Changes to a minibinder against a DUF6624 protein

Target, a DUF6624 domain-containing protein from Caulobacteraceae (possibly a single domain of it): MRGKLVVGAVLCLTIHGLASASQEPVDAASKAIEALRRNAPIIRELAGMGALDQEMRTRFLALRQNASDEDRRALDGVWAREFEPIDQQHVMRLKALLNGRGWFTAEQVGDRASAAAFAIVIHSNDVEFQREALAKMEALSADQRPSGYAILFDRMAVEDGRPQRYGTQRPECLDGKHARPKSIEDPSHLDARRRSAGLQPFDEYLALLDKMYGRCSPPA

Starting binder, 64 residues: MLTPEERKKLRKILSKLYPNAVIEDDDDIDFYISQFRFNPGDGTEEPVSRDDAIKILLDMADEE

Backbone model:
């Protein structure tokens, strides 16, 4: 968190009490390192799956963006045959890793491995698994939840026909600009909930969508 | 290739967008550019290109 690296001389333990004053930061560092070493196999596995998940998508998108419409359809077929099975293997493995335990927090496995686990969930198209993952994330305190928690919460809310809590899904389109979704819990406190989940103010999010995707069109 | 000035701007805006992120090196920057590209709100829109994402993020940093 706010640790500062202090380069200092090695001190011998003495009766003078310097060991007591200097020992607390060393013990905290030793405990943190030991926890990371215990989790090293899980960290490596999650990071590896996450790296492959991201690399597959990066390379596929680059090929698809430069392709004709006909070639895009052919590439989508390649994705289904060659890459979807990898996603399915990642889902099966992550389910096994999560069996009988809580979500992998950044404190336990680091930001990258925790984000990798989230990416596997959100990319899975497995609604039941997504609900189970959401329940594990909800059991955490707000500051331990992954940054994508709000997206998954709202995805499940939309799936169930319930109001969204954070406004992350299904934006409306008004006059070519992205607008607030139709069904949001307690709209007057939306930004407070978004802030507590680490999200930008809602109007900034809508402006971002307009910048990223240009003018929207209403559904037919 | 990101210039040093672009790296500095990207670190700033990505840290604002991902307040719990630790962003220290180019690998961290690349990771969070990818998070920005592949996690749009509703999942019905296609991810933007890496170059477009960088342009958008740099524009956001300049607006600060």

The site was mostly helical. On the target it included a stretch from Gln54 to Gln65, another from Asp111 to His123, loop residues around Pro171, and a largely hydrophobic surface formed by Tyr205, Leu208, Leu209, Met212 and Tyr213. The binder met it with its second and third helices and the long loop between them. Every structure and effect reported here came from computed models of the interface, not from measurement. Each design was built on and compared with the current lead, initially the starting binder.

The change p.Phe38Ser/p.Glu45Pro/p.Val48Ala was predicted to reduce affinity. Phe38, in the binder's second helix, had rested against target Arg57 and Leu61. In the long loop, Glu45 had touched target Tyr213, and Val48 both Met212 and Tyr213. The variant could not be placed reliably on the target. Serine and alanine offer less nonpolar surface and proline restricts the backbone, so any of the three could have contributed.

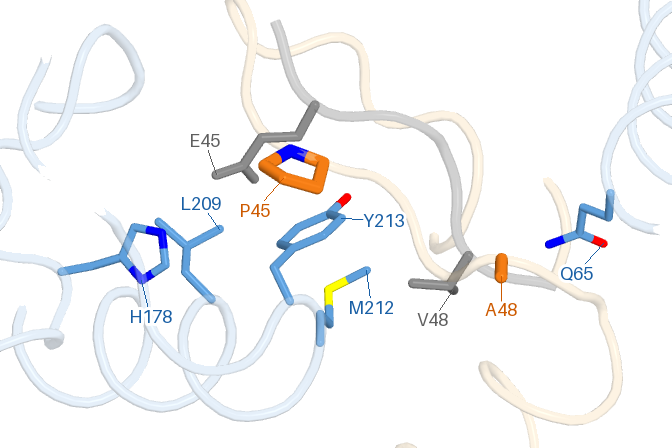
The p.Val48Ala and p.Glu45Pro changes laid onto the earlier pose near target Met212 and Tyr213, with old side chains gray, new ones orange and target residues blue. These views use one predicted model apiece and draw its polar contacts as dashes; the text follows the consensus of the predictions, so the two can differ.

For p.Val22Ile/p.Pro40Tyr, the interface was expected to bind worse. Both positions lay in binder loops, where Val22 had grazed target Asp111 and Pro40 had leaned on target Tyr213. Both replacements added bulk, but the model settled on no dependable arrangement, so the contacts could not show which mattered.

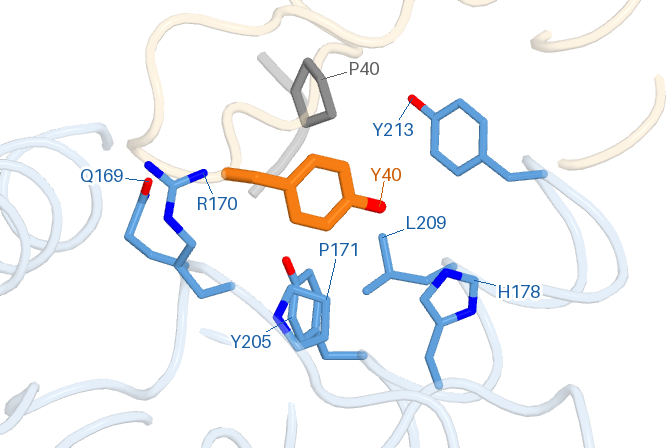
The p.Pro40Tyr change laid onto the earlier pose, among target Pro171, Tyr205, Leu209 and Tyr213.

Variant p.Ser34Gly/p.Asp52Lys/p.Met60Leu had higher predicted affinity and became the current lead. In the third helix, Asp52 had made no stable contact, whereas the longer Lys52 lay against target Met212 and hydrogen-bonded to its backbone. Gly34 gave up the serine's hydrogen bond to target Gln54, and Leu60 only brushed target Leu208 and Lys211, where methionine had packed against Leu208. Binder Tyr32 also gained a hydrogen bond to the backbone of target Arg112. The lysine was a plausible source of the gain, but it was not tested alone.

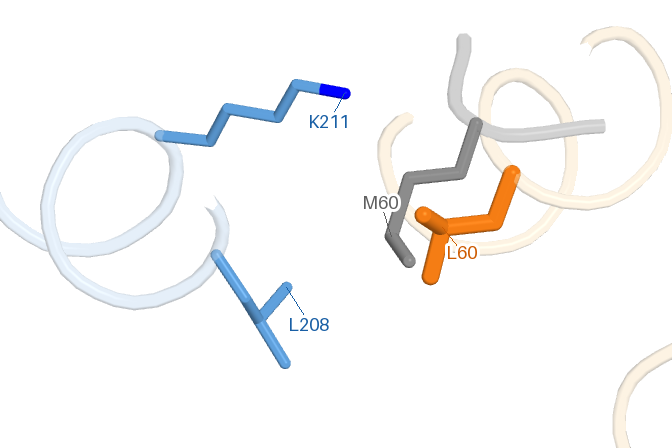
The p.Met60Leu change beside target Leu208 and Lys211.

In the computational screen, p.Arg37Ala/p.Phe38Ile was predicted to weaken binding. Arg37 had only skimmed target Thr58 and Leu61, so alanine lost little direct contact. Ile38 left the phenylalanine's partner, target Arg57, for Gln54 and His123. Binder Gln35 gained a hydrogen bond to target Gln54, but Tyr32 lost its bonds to target Asp111 and Arg112. A branched side chain in place of a flat ring may have changed how the second helix sat.

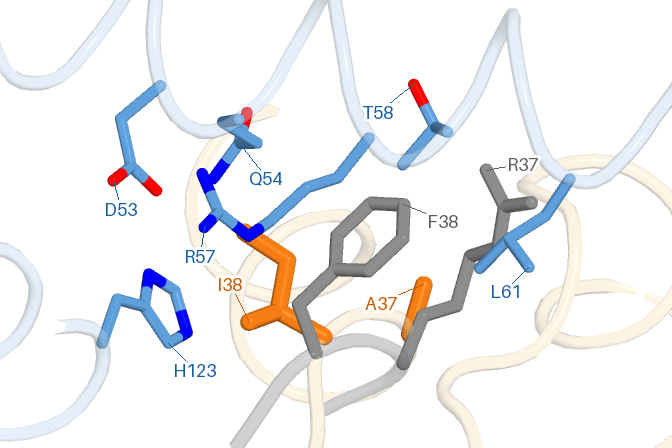
The p.Phe38Ile and p.Arg37Ala changes near target Gln54, Arg57, Thr58, Leu61 and His123.

The modelled effect of p.Asp27Pro/p.Glu45Tyr was unfavorable for binding. Tyr45 kept the contact with target Tyr213, added Pro171 and His178, and hydrogen-bonded to the histidine. In the second helix, however, Pro27 could not replace the aspartate's salt bridge to target Arg112, and binder Tyr32 lost its bond to that arginine's backbone. These losses may have outweighed the new loop contacts.

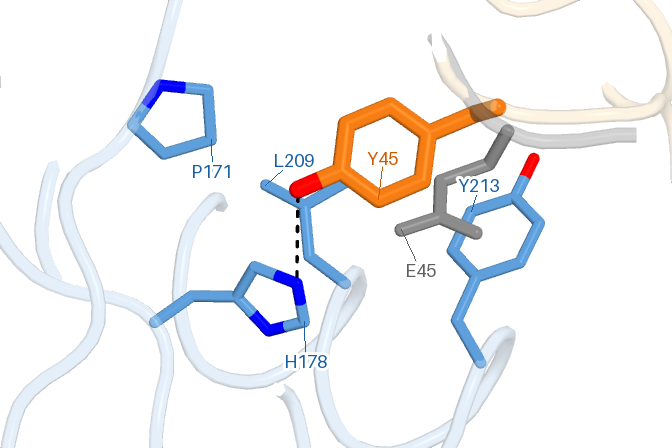
The p.Glu45Tyr change with target Pro171, His178, Leu209 and Tyr213.

The change p.Asp28Glu/p.Phe36His was predicted to be strongly affinity-reducing. Both residues lay in the second helix, with Asp28 forming a salt bridge to target Arg112 and Phe36 covering target Leu208 and Met212. No trustworthy complex emerged. Glutamate kept the charge but lengthened its reach, while histidine put a polar ring against a greasy surface, which seemed the likelier problem.

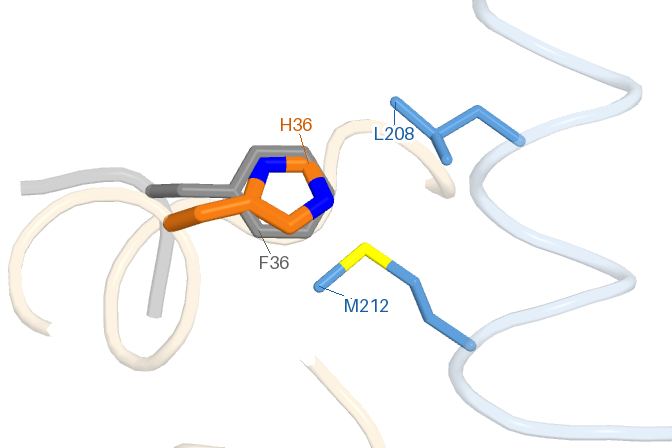
The p.Phe36His change laid onto the earlier pose, facing target Leu208 and Met212.

With p.Ile56Val, the interface was expected to bind better, and this design became the current lead. Ile56, in the third helix, had contacted target Met212; the smaller valine contacted both Lys211 and Met212. Binder Lys52 moved its hydrogen bond from the backbone of target Met212 to that of Lys211, and binder Phe38 regained contact with target Leu61. As the only change, the valine accounted for the gain, perhaps because removing one carbon let the helix settle more closely.

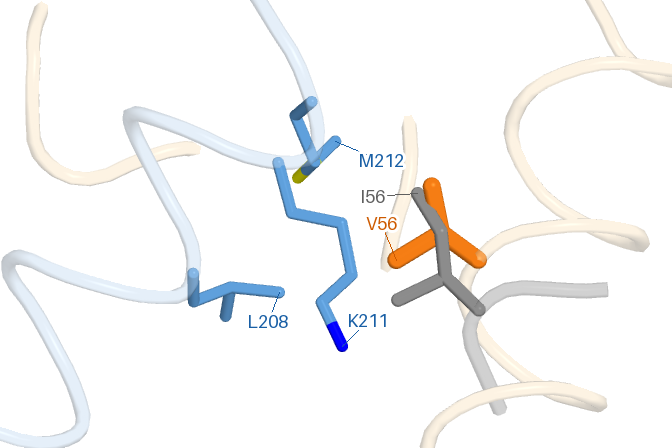
The p.Ile56Val change against target Leu208, Lys211 and Met212.

Variant p.Ala21Leu/p.Phe31Ile had far lower predicted affinity than the current lead. Loop residue Ala21 had been at the fringe of target Asp111. Phe31, in the second helix, had nestled among target Gln54, Arg112 and Ala115, with its backbone hydrogen-bonded to Gln54. The variant's placement was too uncertain to assign contacts. Isoleucine may have filled the ring's space poorly, though the larger Leu21 could also have interfered.

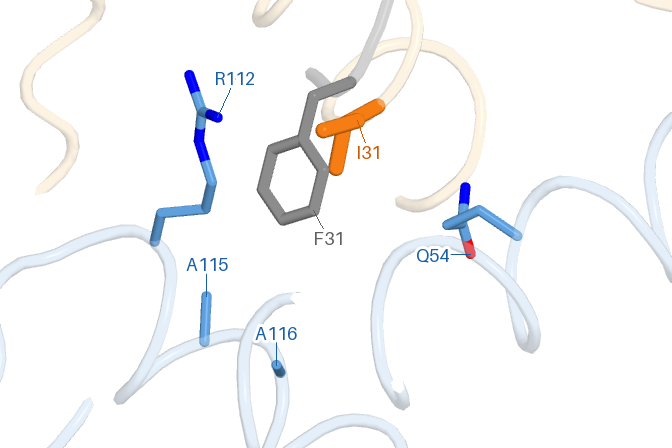
The p.Phe31Ile change among target Gln54, Arg112, Ala115 and Ala116.

The screen predicted that p.Phe31Leu/p.Val48Leu would greatly weaken binding. Again no reliable binding mode was found. Leucine suits a helix better than isoleucine, but it also lacks the flat face that Phe31 had offered target Gln54, Arg112 and Ala115. Leu48 added bulk where valine had met target Met212 and Tyr213. Hydrophobic character alone was apparently not enough for at least one of these positions.

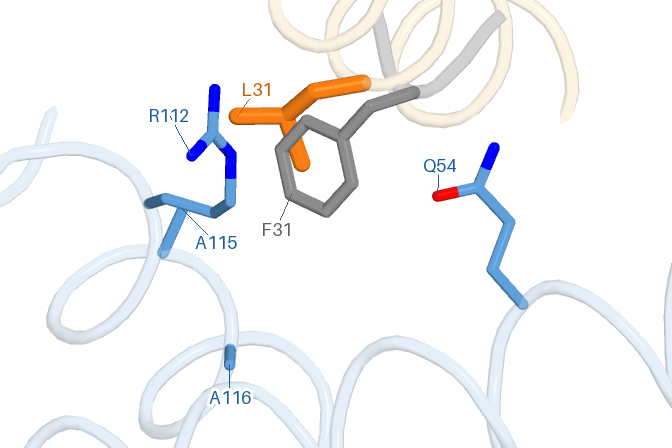
The p.Phe31Leu change among target Gln54, Arg112, Ala115 and Ala116.

For p.Phe31Gln/p.Glu63Trp, the computed effect on binding was highly unfavorable. Glutamine replaced the same ring with a polar amide, and tryptophan removed the charge that had paired Glu63, in the third helix, with target Lys211. The model could not position this variant with confidence. Every Phe31 replacement had fared badly, suggesting a need for the ring, although each came with a second change.

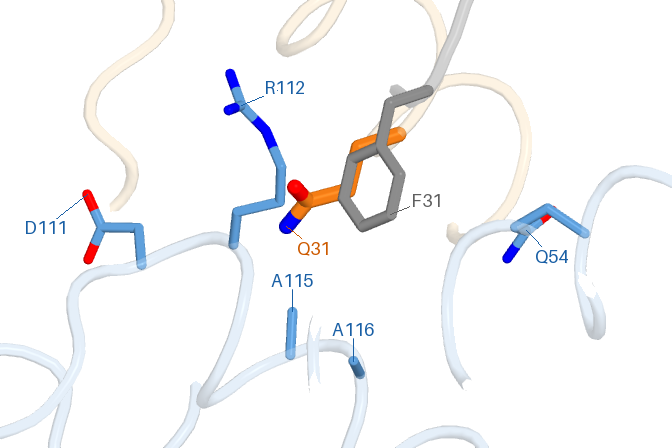
The p.Phe31Gln change near target Gln54, Asp111, Arg112, Ala115 and Ala116.

The change p.Phe36Asn/p.Glu45Tyr/p.Ser49Arg was predicted to reduce affinity sharply. Asn36 held no lasting contact where phenylalanine had covered target Leu208 and Met212, and the binder shifted. In the loop, Tyr45 again hydrogen-bonded to target His178, and Arg49 bonded to target Gln65, which serine had hardly reached. Meanwhile binder Phe31, Tyr32 and Phe38 lost interactions with target Gln54, Asp111 and Arg57, respectively. As with histidine, a polar residue at position 36 seemed a poor match for the hydrophobic surface.

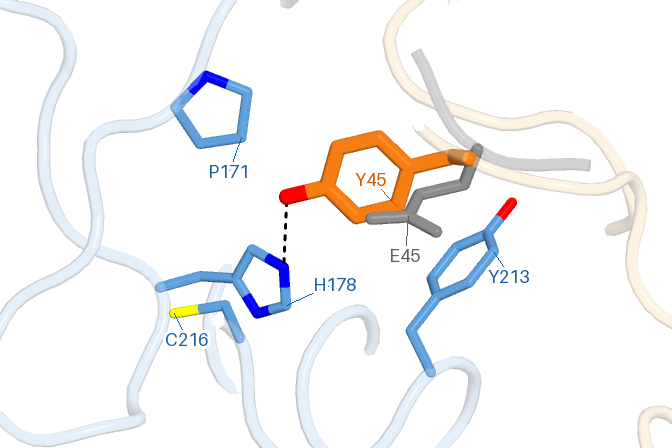
The p.Glu45Tyr change near target Pro171, His178, Tyr213 and Cys216.

The p.Pro40Tyr/p.Thr44Gly interface was expected to bind better, making this design the current lead. Pro40 had by then only glanced off target Arg155 and Tyr213. Tyr40 laid its ring against target Tyr205 and Leu208 and hydrogen-bonded to Gln200. Gly44 dropped the threonine's faint contact with target Arg170, and binder Gly41 lost a backbone bond to target Gln169. The same tyrosine had been unfavorable alongside p.Val22Ile in the starting binder, so its value probably depended on context. The flexible glycine may have helped the loop accommodate it, or Ile22 may have caused the earlier loss.

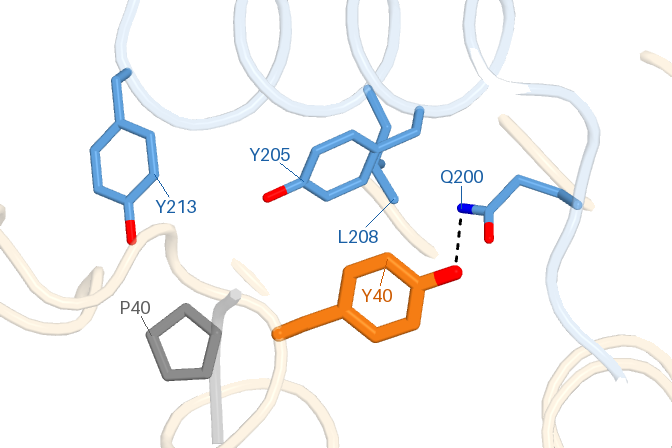
The p.Pro40Tyr change with target Gln200, Tyr205, Leu208 and Tyr213.

Variant p.Tyr18Phe had a predicted affinity similar to that of the current lead, which was retained. With or without its hydroxyl, this loop residue scarcely reached target Ser147, consistent with a peripheral role. Binder Arg37 and Glu46 gained hydrogen bonds to target Thr58 and Tyr213, and binder Tyr40 lost contact with target Tyr205, with no clear net effect.

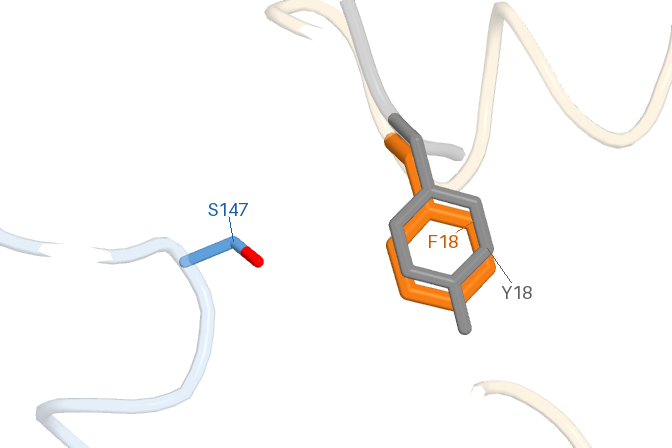
The p.Tyr18Phe change near target Ser147.

In the screen, p.Arg37Gln/p.Gly43Val was predicted to strengthen binding, and it became the current lead. Gln37 stayed as marginal to target Thr58 and Leu61 as arginine had been. Loop residue Gly43 had lain at the edge of target Arg155 and Gln169, whereas Val43 tucked against Pro171, Leu209 and Tyr213. Binder Val22 and Asp42 gained backbone hydrogen bonds to target Asp111 and Thr168, though Asp27 lost its salt bridge to target Arg112. Filling a nonpolar recess with valine was the likeliest explanation, but the two changes were not separated.

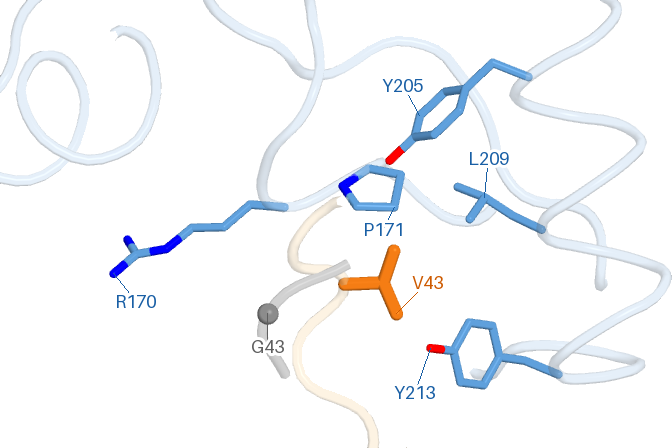
The p.Gly43Val change, with the old binder laid onto the new pose, near target Pro171, Tyr205, Leu209 and Tyr213.

The modelled effect of p.Phe38Leu/p.Asp51Glu/p.Glu64Met was unfavorable for binding. The binder shifted, and Leu38 left target Arg57, Thr58 and Leu61 for Phe118, Ala119, Ile122 and His123. Glu51, in the third helix, gained a hydrogen bond to target Gln65, while binder position 64 remained unengaged. Binder Val22 and Tyr32 lost their bonds to target Asp111, as did Asn39 to target His123. Together with the serine and isoleucine designs, this suggested that the Phe38 ring helped hold the binder in register.

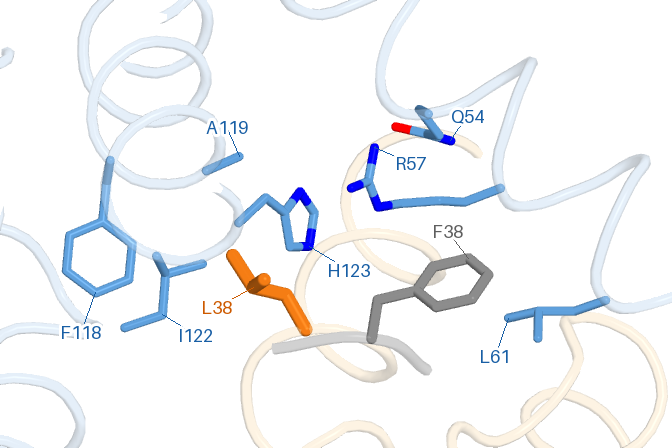
The p.Phe38Leu change among target Arg57, Leu61, Phe118, Ala119, Ile122 and His123.

The best design overall carried p.Ser34Gly/p.Arg37Gln/p.Pro40Tyr/p.Gly43Val/p.Thr44Gly/p.Asp52Lys/p.Ile56Val/p.Met60Leu. It was predicted to bind far better than the starting binder, with a confidently modelled interface.

Final binder: MLTPEERKKLRKILSKLYPNAVIEDDDDIDFYIGQFQFNYGDVGEEPVSRDKAIKVLLDLADEE

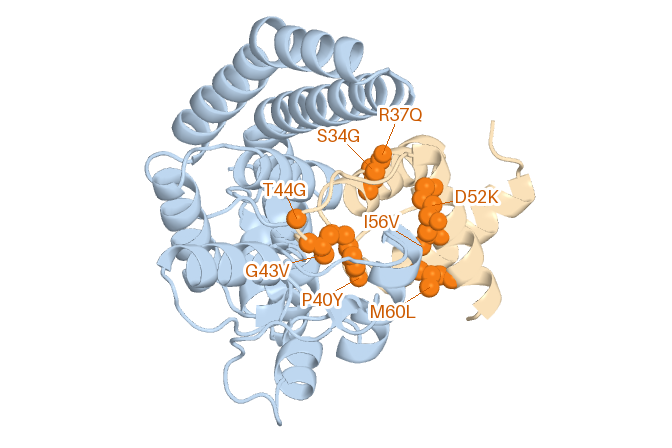
The whole final complex, with the target pale blue, the binder pale orange and side chains that differ from the start shown as orange spheres.

The predictions favored a binder that kept three phenylalanines: Phe31 against target Arg112 and Ala115, Phe36 on Leu208 and Met212, and Phe38 on Arg57, Thr58 and Leu61. They also favored close nonpolar coverage of the target surface from Tyr205 to Tyr213, using valines at binder positions 43, 48 and 56 and, in the context of the later leads, a tyrosine at 40 that also reached target Gln200. Polar contacts surrounded this core. Binder Asp28, Glu46 and Glu63 paired with target Arg112, Arg64 and Lys211, while binder Tyr32 and Lys52 hydrogen-bonded to target Asp111 and the Lys211 backbone.

The predictions disfavored polar residues at binder position 36 and nonaromatic ones at 31 or 38. New peripheral hydrogen bonds, such as those to target His178 or Gln65, did not rescue designs that had lost established contacts. Most of these preferences were inferred from combined changes, and only p.Ile56Val was a predicted improvement in isolation.